# Fitting a minibinder to a Pseudomonas DUF4265 protein

One methionine on a strand of the target, a DUF4265 domain-containing protein from Pseudomonas, meets a strand and both helices of a 63-residue minibinder. All structures and binding effects here are computed rather than measured.

Target: MVTESSCSVTHLRRRPVNDCQGPAILRKSARLARGPKGTAAYYSMNQGQVMDKIMLRLTVVDDYPPVASEGVWAERQPDGLYRIANLPFYSQDACYEDDVEVQVEADGLKWFRRVGRSSGNSTLRLVFFDAGRARTPEVLARINALGCSWEGMSKAFLAVNVPASVSLDSVLEYLQECFEQDWLDYESGLLRQ

Starting binder: MKGPWVDENEDGDYVVIAVDDSGEESEELAESDSLKEAAEVWAEYRGDDEYDSISEILLDLLS

Here is the predicted structure of the unmutated complex.
């Protein structure tokens, strides 16, 4: 019997940021990974750019996606649009490298309003089953060979960017083969092909 | 760099690992016996602050 929920990550609550100090610093692993400059500065410096945080609202239906918003980094463009610098995991409204209009809301955050200039990119999401866990490196290497890029939350959950120059159908054909092997399931973010 | 992602090491601790475009893991950014702490580190690298939801998603993924 297959489980009812095809993706266990589709459930559950979202919570605001915890406003207490990250108290786990006392554990053996509260090592210096959070760095003196914090995570945001580390990411920006590794990309060689100063980035802004942009929040994307998500439409939650039947508890999916399991969060009402997600954040990404973006670089302000000369015309005032913001170029998305991360792969959104859940958004159906924007893709990596879109130039988007934002609005600062009462919470002080920049919220996505609309795509001002499309990248032509599409987004897919991958969730690996237990039977496919050892296959993640192989699948990701093949996705790169097809011309795509990816970002992961874990080895079992990743977003894939499909550039306009790459056949979406070819990528989907490969992923369907992986699904038929019981390695993973996949679903669409925003598609532009 | 396309990193990082969260994994569980052989000691049962959670690690946040930098990953490059080739999928090669390069450096460990955090290690904690608290999944919530690892999730917070990951979220901050992504420009995200939905810590509790991300922690719950990761719990399902790593179980």
């Amino acid at each position: 019997m297959v489980t009812e929920s095809s993706c266990s990550v589709t459930h559950l609550r979202r919570r605001p940021v915890n406003d207490c100090q990250g108290p786990a610093i006392l554990r053996k692993s509260a090592r210096l990974a959070r760095g003196p400059k914090g995570t945001a500065a580390y990411y920006s410096m590794n990309q060689g750019q100063v980035m802004d945080k942009i929040m994307l609202r998500l439409t939650v239906v039947d508890d999916y996606p399991p969060v009402a918003s997600e954040g990404v980094w973006a670089e302000r463009q000369p015309d005032g649009l913001y170029r998305i610098a991360n792969l959104p995991f859940y958004s159906q409204d924007a893709c990596y490298e879109d130039d988007v209009e934002v609005q600062v809301e009462a919470d002080g955050l920049k919220w996505f309003r609309r795509v001002g200039r499309s990248s032509g990119n599409s987004t897919l999401r991958l969730v690996f089953f237990d039977a496919g866990r050892a296959r993640t490196p192989e699948v990701l290497a093949r996705i790169n060979a097809l011309g795509c890029s990816w970002e992961g939350m874990s080895k079992a959950f990743l977003a894939v960017n499909v550039p306009a120059s790459v056949s979406l159908d070819s990528v989907l054909e490969y992923l369907q083969e992986c699904f038929e092997q019981d390695w993973l399931d996949y679903e669409s973010g925003l598609l532009r092909q | 760099m396309k990193g990082p992602w969260v994994d569980e090491n052989e000691d049962g601790d959670y690690v946040v690992i930098a990953v490059d475009d080739s999928g090669e893991e390069s450096e460990e950014l955090a290690e904690s016996d608290s999944l919530k702490e690892a999730a917070e580190v990951w979220a901050e690298y992504r420009g995200d602050d939905e810590y509790d939801s991300i922690s719950e998603i990761l719990l399902d993924l790593l179980s």

That methionine is target Met153. Binder Val6 pairs with its backbone, while binder Trp42, Ile57 and Leu58 gather against it. Below, residues belong to the binder unless marked as the target's.

## Trial 1

Does the variant with Val6→His, Ala30→Ile and Leu61→Ser bind less well than the starting design? Yes, it is predicted to bind far less well.

Originally, Val6 in the first strand pairs with target Met153, Ala30 grazes target Arg31, and Leu61 in the second helix rests on target Phe157. The variant cannot be placed reliably, so its contacts are unknown. Serine may be too short to replace leucine's packing, but any of the mutations could be responsible.

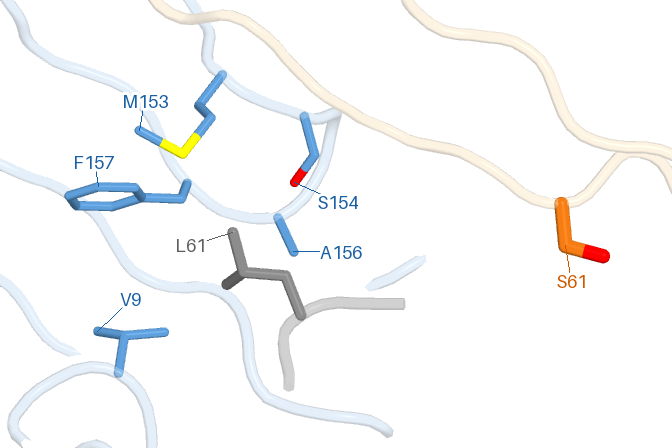
Leu61→Ser laid onto the earlier pose, with the old side chain gray, the new one orange and target residues, including Ala156 and Phe157, blue. Each close-up shows one of several predicted models, with close polar atoms joined by dashes; the text goes by what most predictions agree on, which may be fewer bonds.

## Trial 2

Would Leu29→Lys, Glu40→Trp and Val41→Ser give a better binder? No, the prediction is a far worse one, so the starting design stays.

Leu29 in the third strand lies against target Tyr42. In the first helix, Glu40 has no steady partner and Val41 only brushes target Arg34 and Thr39. Again no reliable pose emerges. Replacing two hydrophobic side chains with polar ones might disturb either the interface or the binder's fold.

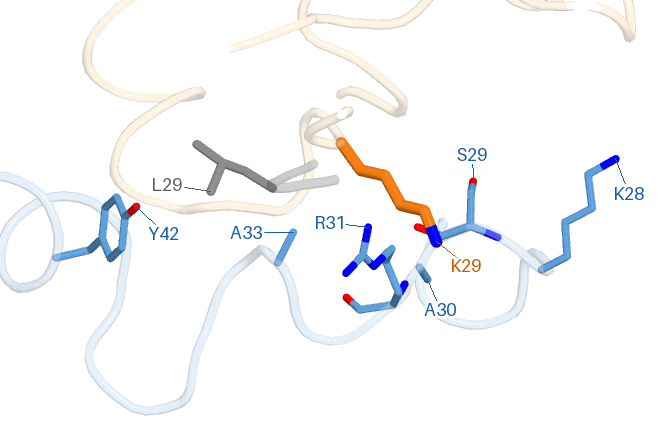
Leu29→Lys laid onto the earlier pose, near target Arg31 and Tyr42.

## Trial 3

With Glu44→Asp, Arg46→Met and Asp48→Gln, is binding tightened or loosened? Tightened, according to the prediction, and all three mutations are carried forward.

In the first helix, the shorter Asp44 gives up a hydrogen bond to target Thr39. Arg46 has a salt bridge to target Glu151 and contacts with target Asn86, Leu87 and Phe89, whereas Met46 lies against that glutamate and bonds to the asparagine through its own backbone. In the following loop, Gln48 keeps the bond to the backbone of target Gly71 and adds one to target Glu70.

A neutral amide plausibly suits that acidic neighbour better than aspartate does, though its effect is not isolated. As the pose shifts, Asp49 also reaches target Met55 and Ser53 eases off target Val67.

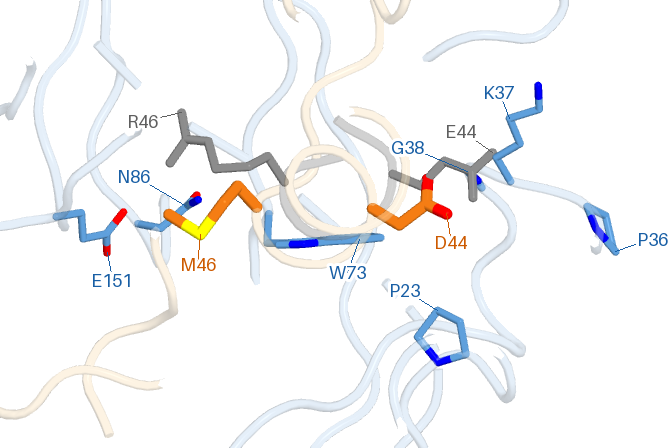
Arg46→Met and Glu44→Asp, with target Lys37, Trp73, Asn86 and Glu151.

## Trial 4

Is the variant with Ala30→Ile, Trp42→Phe and Gln48→Tyr worth pursuing? No, its computed binding is far worse than that of the best design so far.

Trp42 in the first helix touches target Phe89, Gly152 and Met153 and hydrogen-bonds to the glycine's backbone. Phe42, smaller and lacking the ring NH, keeps only the methionine contact. Tyr48 still bonds to target Glu70, and Ile30 has no steady partner. Losing tryptophan is therefore a likely cause, but an unproven one.

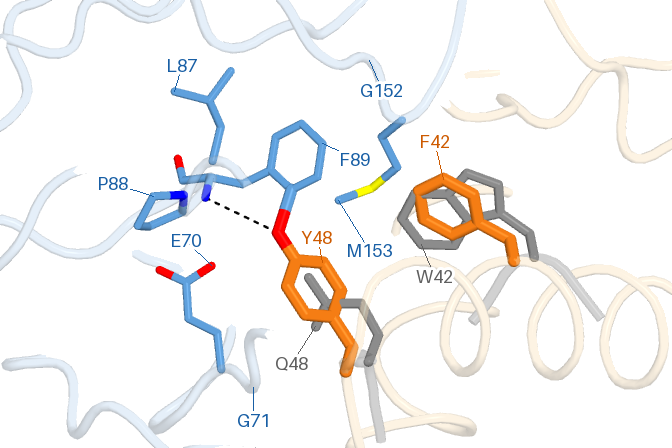
Gln48→Tyr and Trp42→Phe, with target Glu70, Phe89, Gly152 and Met153.

## Trial 5

Does the variant with Glu28→Val and Ser53→Ala bind less well than the best design so far? No, it is predicted to bind better, and both mutations are kept.

Loop position 28 has no steady target contact before or after, and position 53 only skims target Pro66 and Val67 either way. The pose shifts and Trp5 settles against target Gly152, but the mutated residues' contacts do not explain the gain. Alanine may help by stabilizing the second helix.

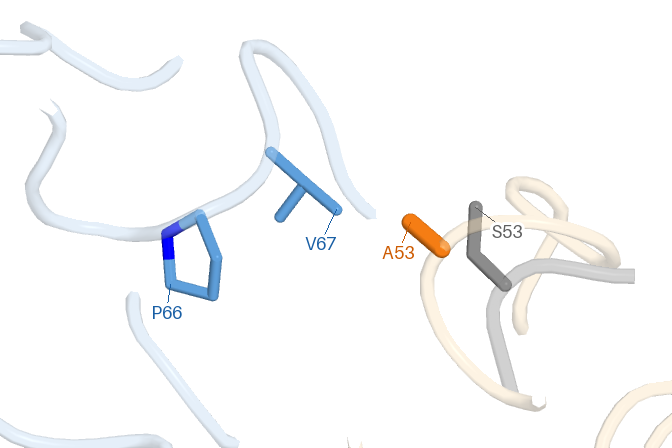
Ser53→Ala beside target Pro66 and Val67.

## Trial 6

Would Asp13→Asn and Ser22→Ile give a better binder? No, an equivalent one is expected, and neither is kept.

Position 13 in the second strand makes no lasting contact in either form. Loop residue 22 rests on target Ala141 as serine or isoleucine, so the added bulk finds no new partner.

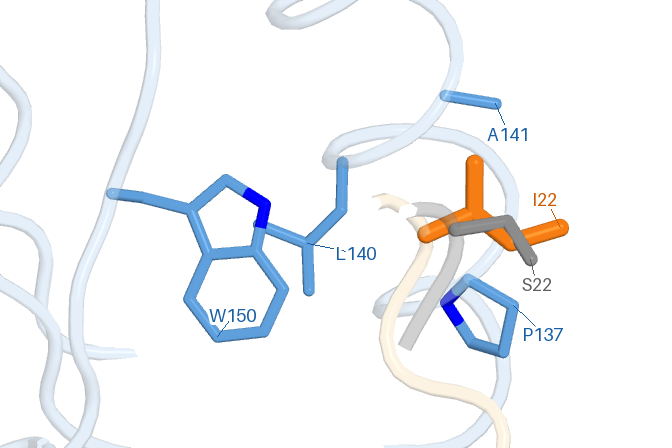
Ser22→Ile near target Leu140, Ala141 and Trp150.

## Trial 7

With Met1→Val and Asp7→Glu, is binding tightened or loosened? Loosened, as modelled, so both are dropped.

Met1 reaches target Tyr96, which the shorter valine does not. Glu7 preserves the salt bridge to target Lys155 and adds packing there, but the shifted pose loses the bond from Gln48 to target Glu70. The losses may outweigh the gain.

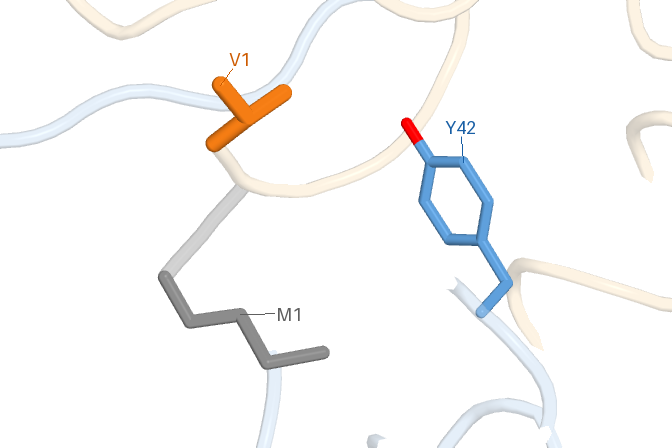
Met1→Val with target Tyr42, the old binder laid onto the new pose.

## Trial 8

Is the variant with Tyr45→Ile, Glu50→Asn and Leu61→Gln worth pursuing? Not for binding, which is predicted to be about unchanged.

Residue 45 bonds to target Trp73 through its backbone, which isoleucine also does. Asn50 stays against target Val67 and now bonds to the backbone of target Ser69. Gln61 retains leucine's contacts with target Arg133, Ala156 and Phe157 and adds a hydrogen bond to target Ser154, with no net benefit apparent.

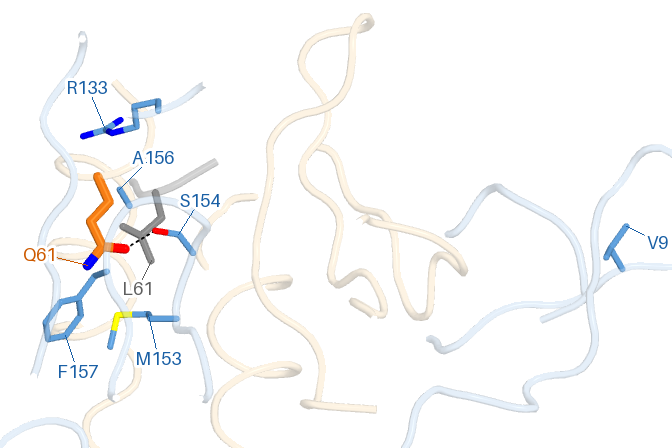
Leu61→Gln among target Arg133, Ser154, Ala156 and Phe157.

## Trial 9

Does the variant with Asp13→Asn, Glu50→Asn and Leu61→Gln bind less well than the best design so far? No, about as well by prediction, and it is set aside.

Asn13 has no steady partner, Asn50 and Gln61 repeat their contacts from trial 8, and Trp42 loses its packing against target Gly152. Glutamine seems long enough to stand in for leucine.

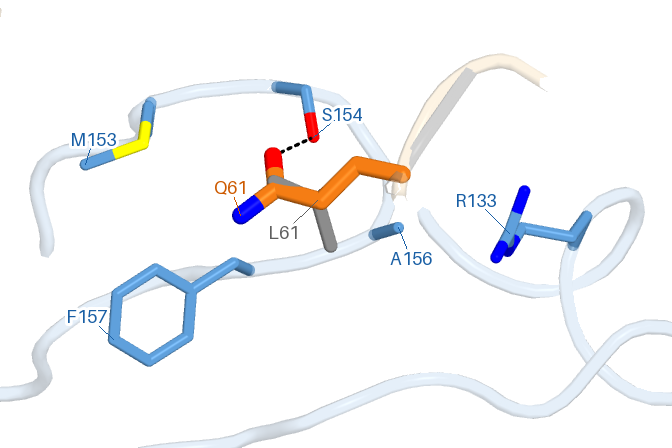
Leu61→Gln near target Ser154 and Phe157, the old binder laid onto the new pose.

## Trial 10

Would Glu10→Asp and Ser22→Ile give a better binder? No, the computed result is an equivalent one, and the design stays as it is.

Shortening the acid at loop position 10 changes no steady contact, and Ile22 again simply takes serine's place against target Ala141.

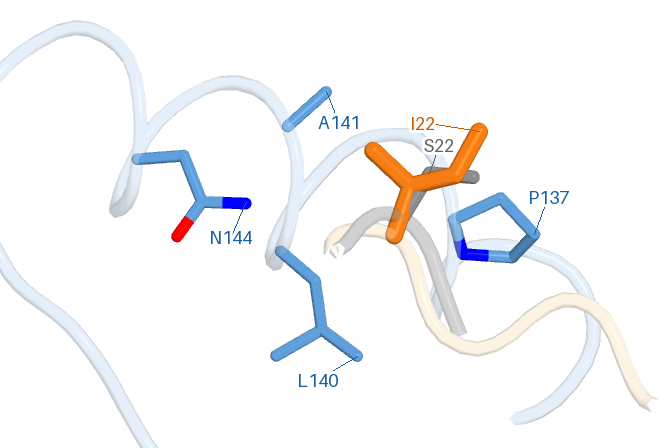
Ser22→Ile near target Pro137, Ala141 and Asn144.

## Trial 11

With Glu50→Asn and Leu61→Gln alone, is binding tightened or loosened? Neither, the prediction suggests, so the pair is not adopted.

Asn50 still holds target Val67 and Ser69, and Gln61 again adds its bond to target Ser154. Such a hydrogen bond may gain little because both partners must give up bonds to water.

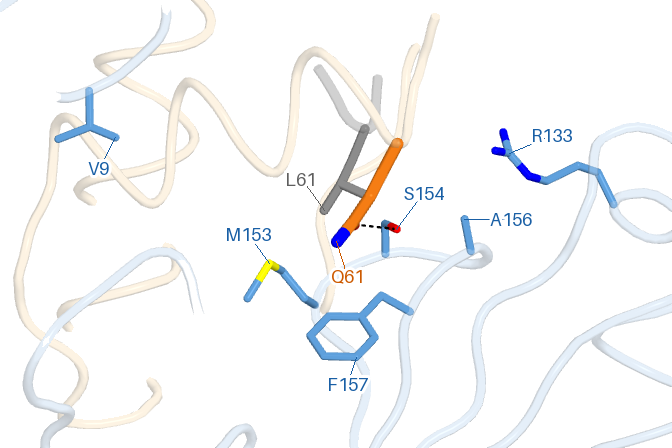
Leu61→Gln with target Ser154, Ala156 and Phe157.

## Trial 12

Is the variant with Asp13→Phe, Glu37→Gly and Gly47→Asn worth pursuing? No, it is expected to bind far worse.

Positions 13 and 37 have no steady target contact in either form. Gly47 lightly touches target Lys53 and target residues 71 to 73, and Asn47 loses even that. Elsewhere, Trp5 leaves target Leu140, and Met46 and Gln48 lose their bonds to target Asn86 and Glu70. The harm may be indirect: glycine can weaken the first helix, and asparagine could reshape the loop after it.

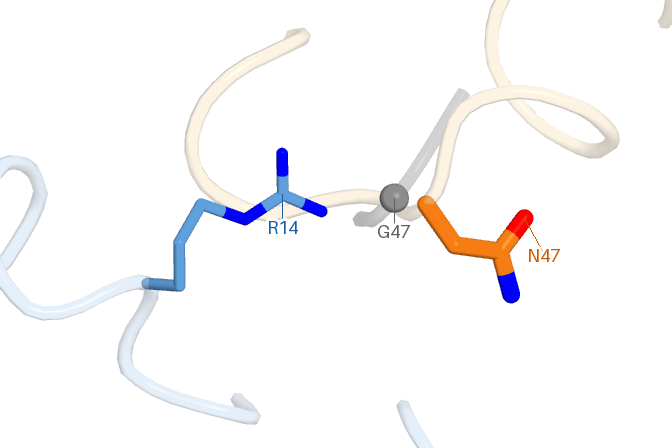
Gly47→Asn with target Arg14, the old binder laid onto the new pose.

## Trial 13

Does the variant with Pro4→Thr and Asp33→Glu bind less well than the best design so far? Yes, far less well in the prediction.

Thr4 gains a backbone bond to target Gly152, and Glu33 reaches target Ala24 where aspartate has no partner. The shifted first helix picks up contacts with target Ile25, Tyr43 and Trp73, while Glu25 loses its salt bridge to target Lys155. That loss may matter, but the contacts hardly explain so large a drop.

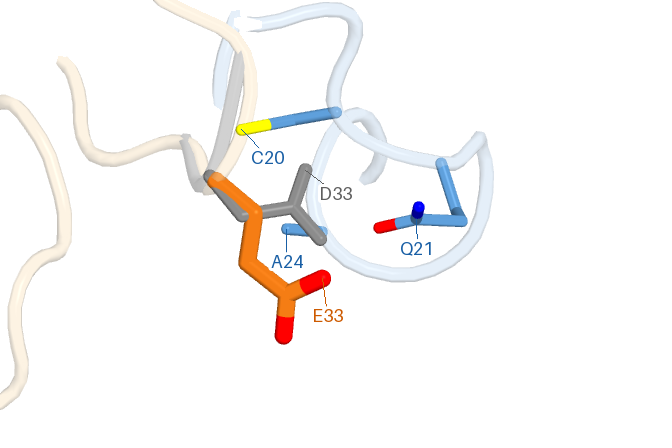
Asp33→Glu near target Cys20, Gln21 and Ala24, the old binder laid onto the new pose.

## Trial 14

Would Pro4→Glu and Asp21→Met give a better binder? No, they are modelled to give an equivalent one, and neither is kept.

Glu4 bonds to the backbone of target Gly152 but brings its negative charge near target Glu151. Met21 spreads over target Asn144, Ser149 and Trp150, giving up a backbone bond to the asparagine. Small gains elsewhere accompany the loss of Glu50's bond to target Ser69, so the changes may cancel.

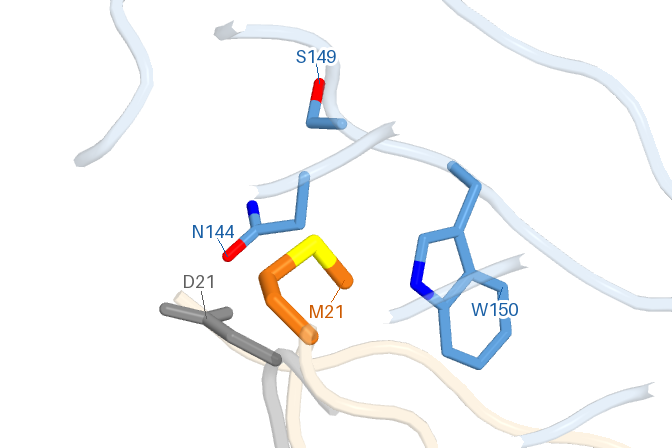
Asp21→Met beside target Asn144, Ser149 and Trp150.

## Trial 15

With Asp33→Met and Leu62→Ile, is binding tightened or loosened? Greatly loosened, by the look of the prediction.

Loop position 33 has no steady partner either way, and position 62 loses only a glancing touch on target Ser154. Yet the pose shifts, costing the contacts of Glu25, Gln48 and Asp49 with target Lys155, Glu70 and Met55, respectively. An altered loop or a less stable helix end could be responsible.

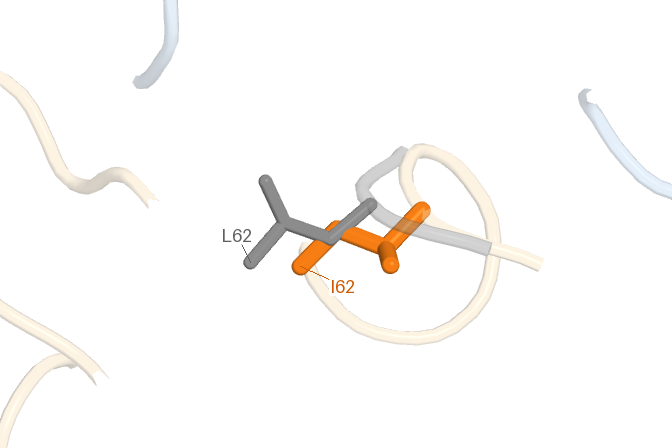
Leu62→Ile, the old binder laid onto the new pose, with no target residue close enough to draw.

## The best design and what the target wants

The best design overall comes from trial 5 and carries Glu28→Val, Glu44→Asp, Arg46→Met, Asp48→Gln and Ser53→Ala.

Final binder: MKGPWVDENEDGDYVVIAVDDSGEESEVLAESDSLKEAAEVWADYMGQDEYDAISEILLDLLS

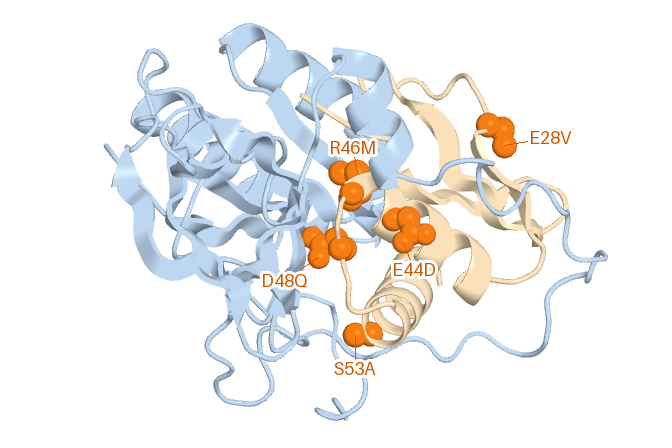
The final complex, with the target pale blue, the binder pale orange and side chains that differ from the start as orange spheres.

The predictions favor a hydrophobic centre along the target strand bearing Trp150 and Met153. Trp5 and Val19 cover that tryptophan, while Val6 pairs with the methionine's backbone and Trp42, Ile57 and Leu58 surround it. Position 42 appears to want a large aromatic ring that donates a hydrogen bond. Positions 5, 19, 57 and 58 are never mutated, so their importance is inferred from contacts alone.

Around this centre, the predictions favor acids at 7 and 25 for target Lys155, at 40 for target Arg34 and at 49 for target Lys53. They favor Asp44, Met46 and Gln48 as a group, with the neutral amide facing target Glu70, and Val28 with Ala53 as a pair. Isoleucine at 22 or 45, asparagine at 50 and glutamine at 61 appear tolerated without gain.

The predictions argue against the combinations that shrink Trp42, cut Leu61 down to serine, make Leu29 and Val41 polar, or put glycine in the first helix. They also disfavor changes, even away from the interface, that pull Gln48 from target Glu70 or Glu25 from target Lys155.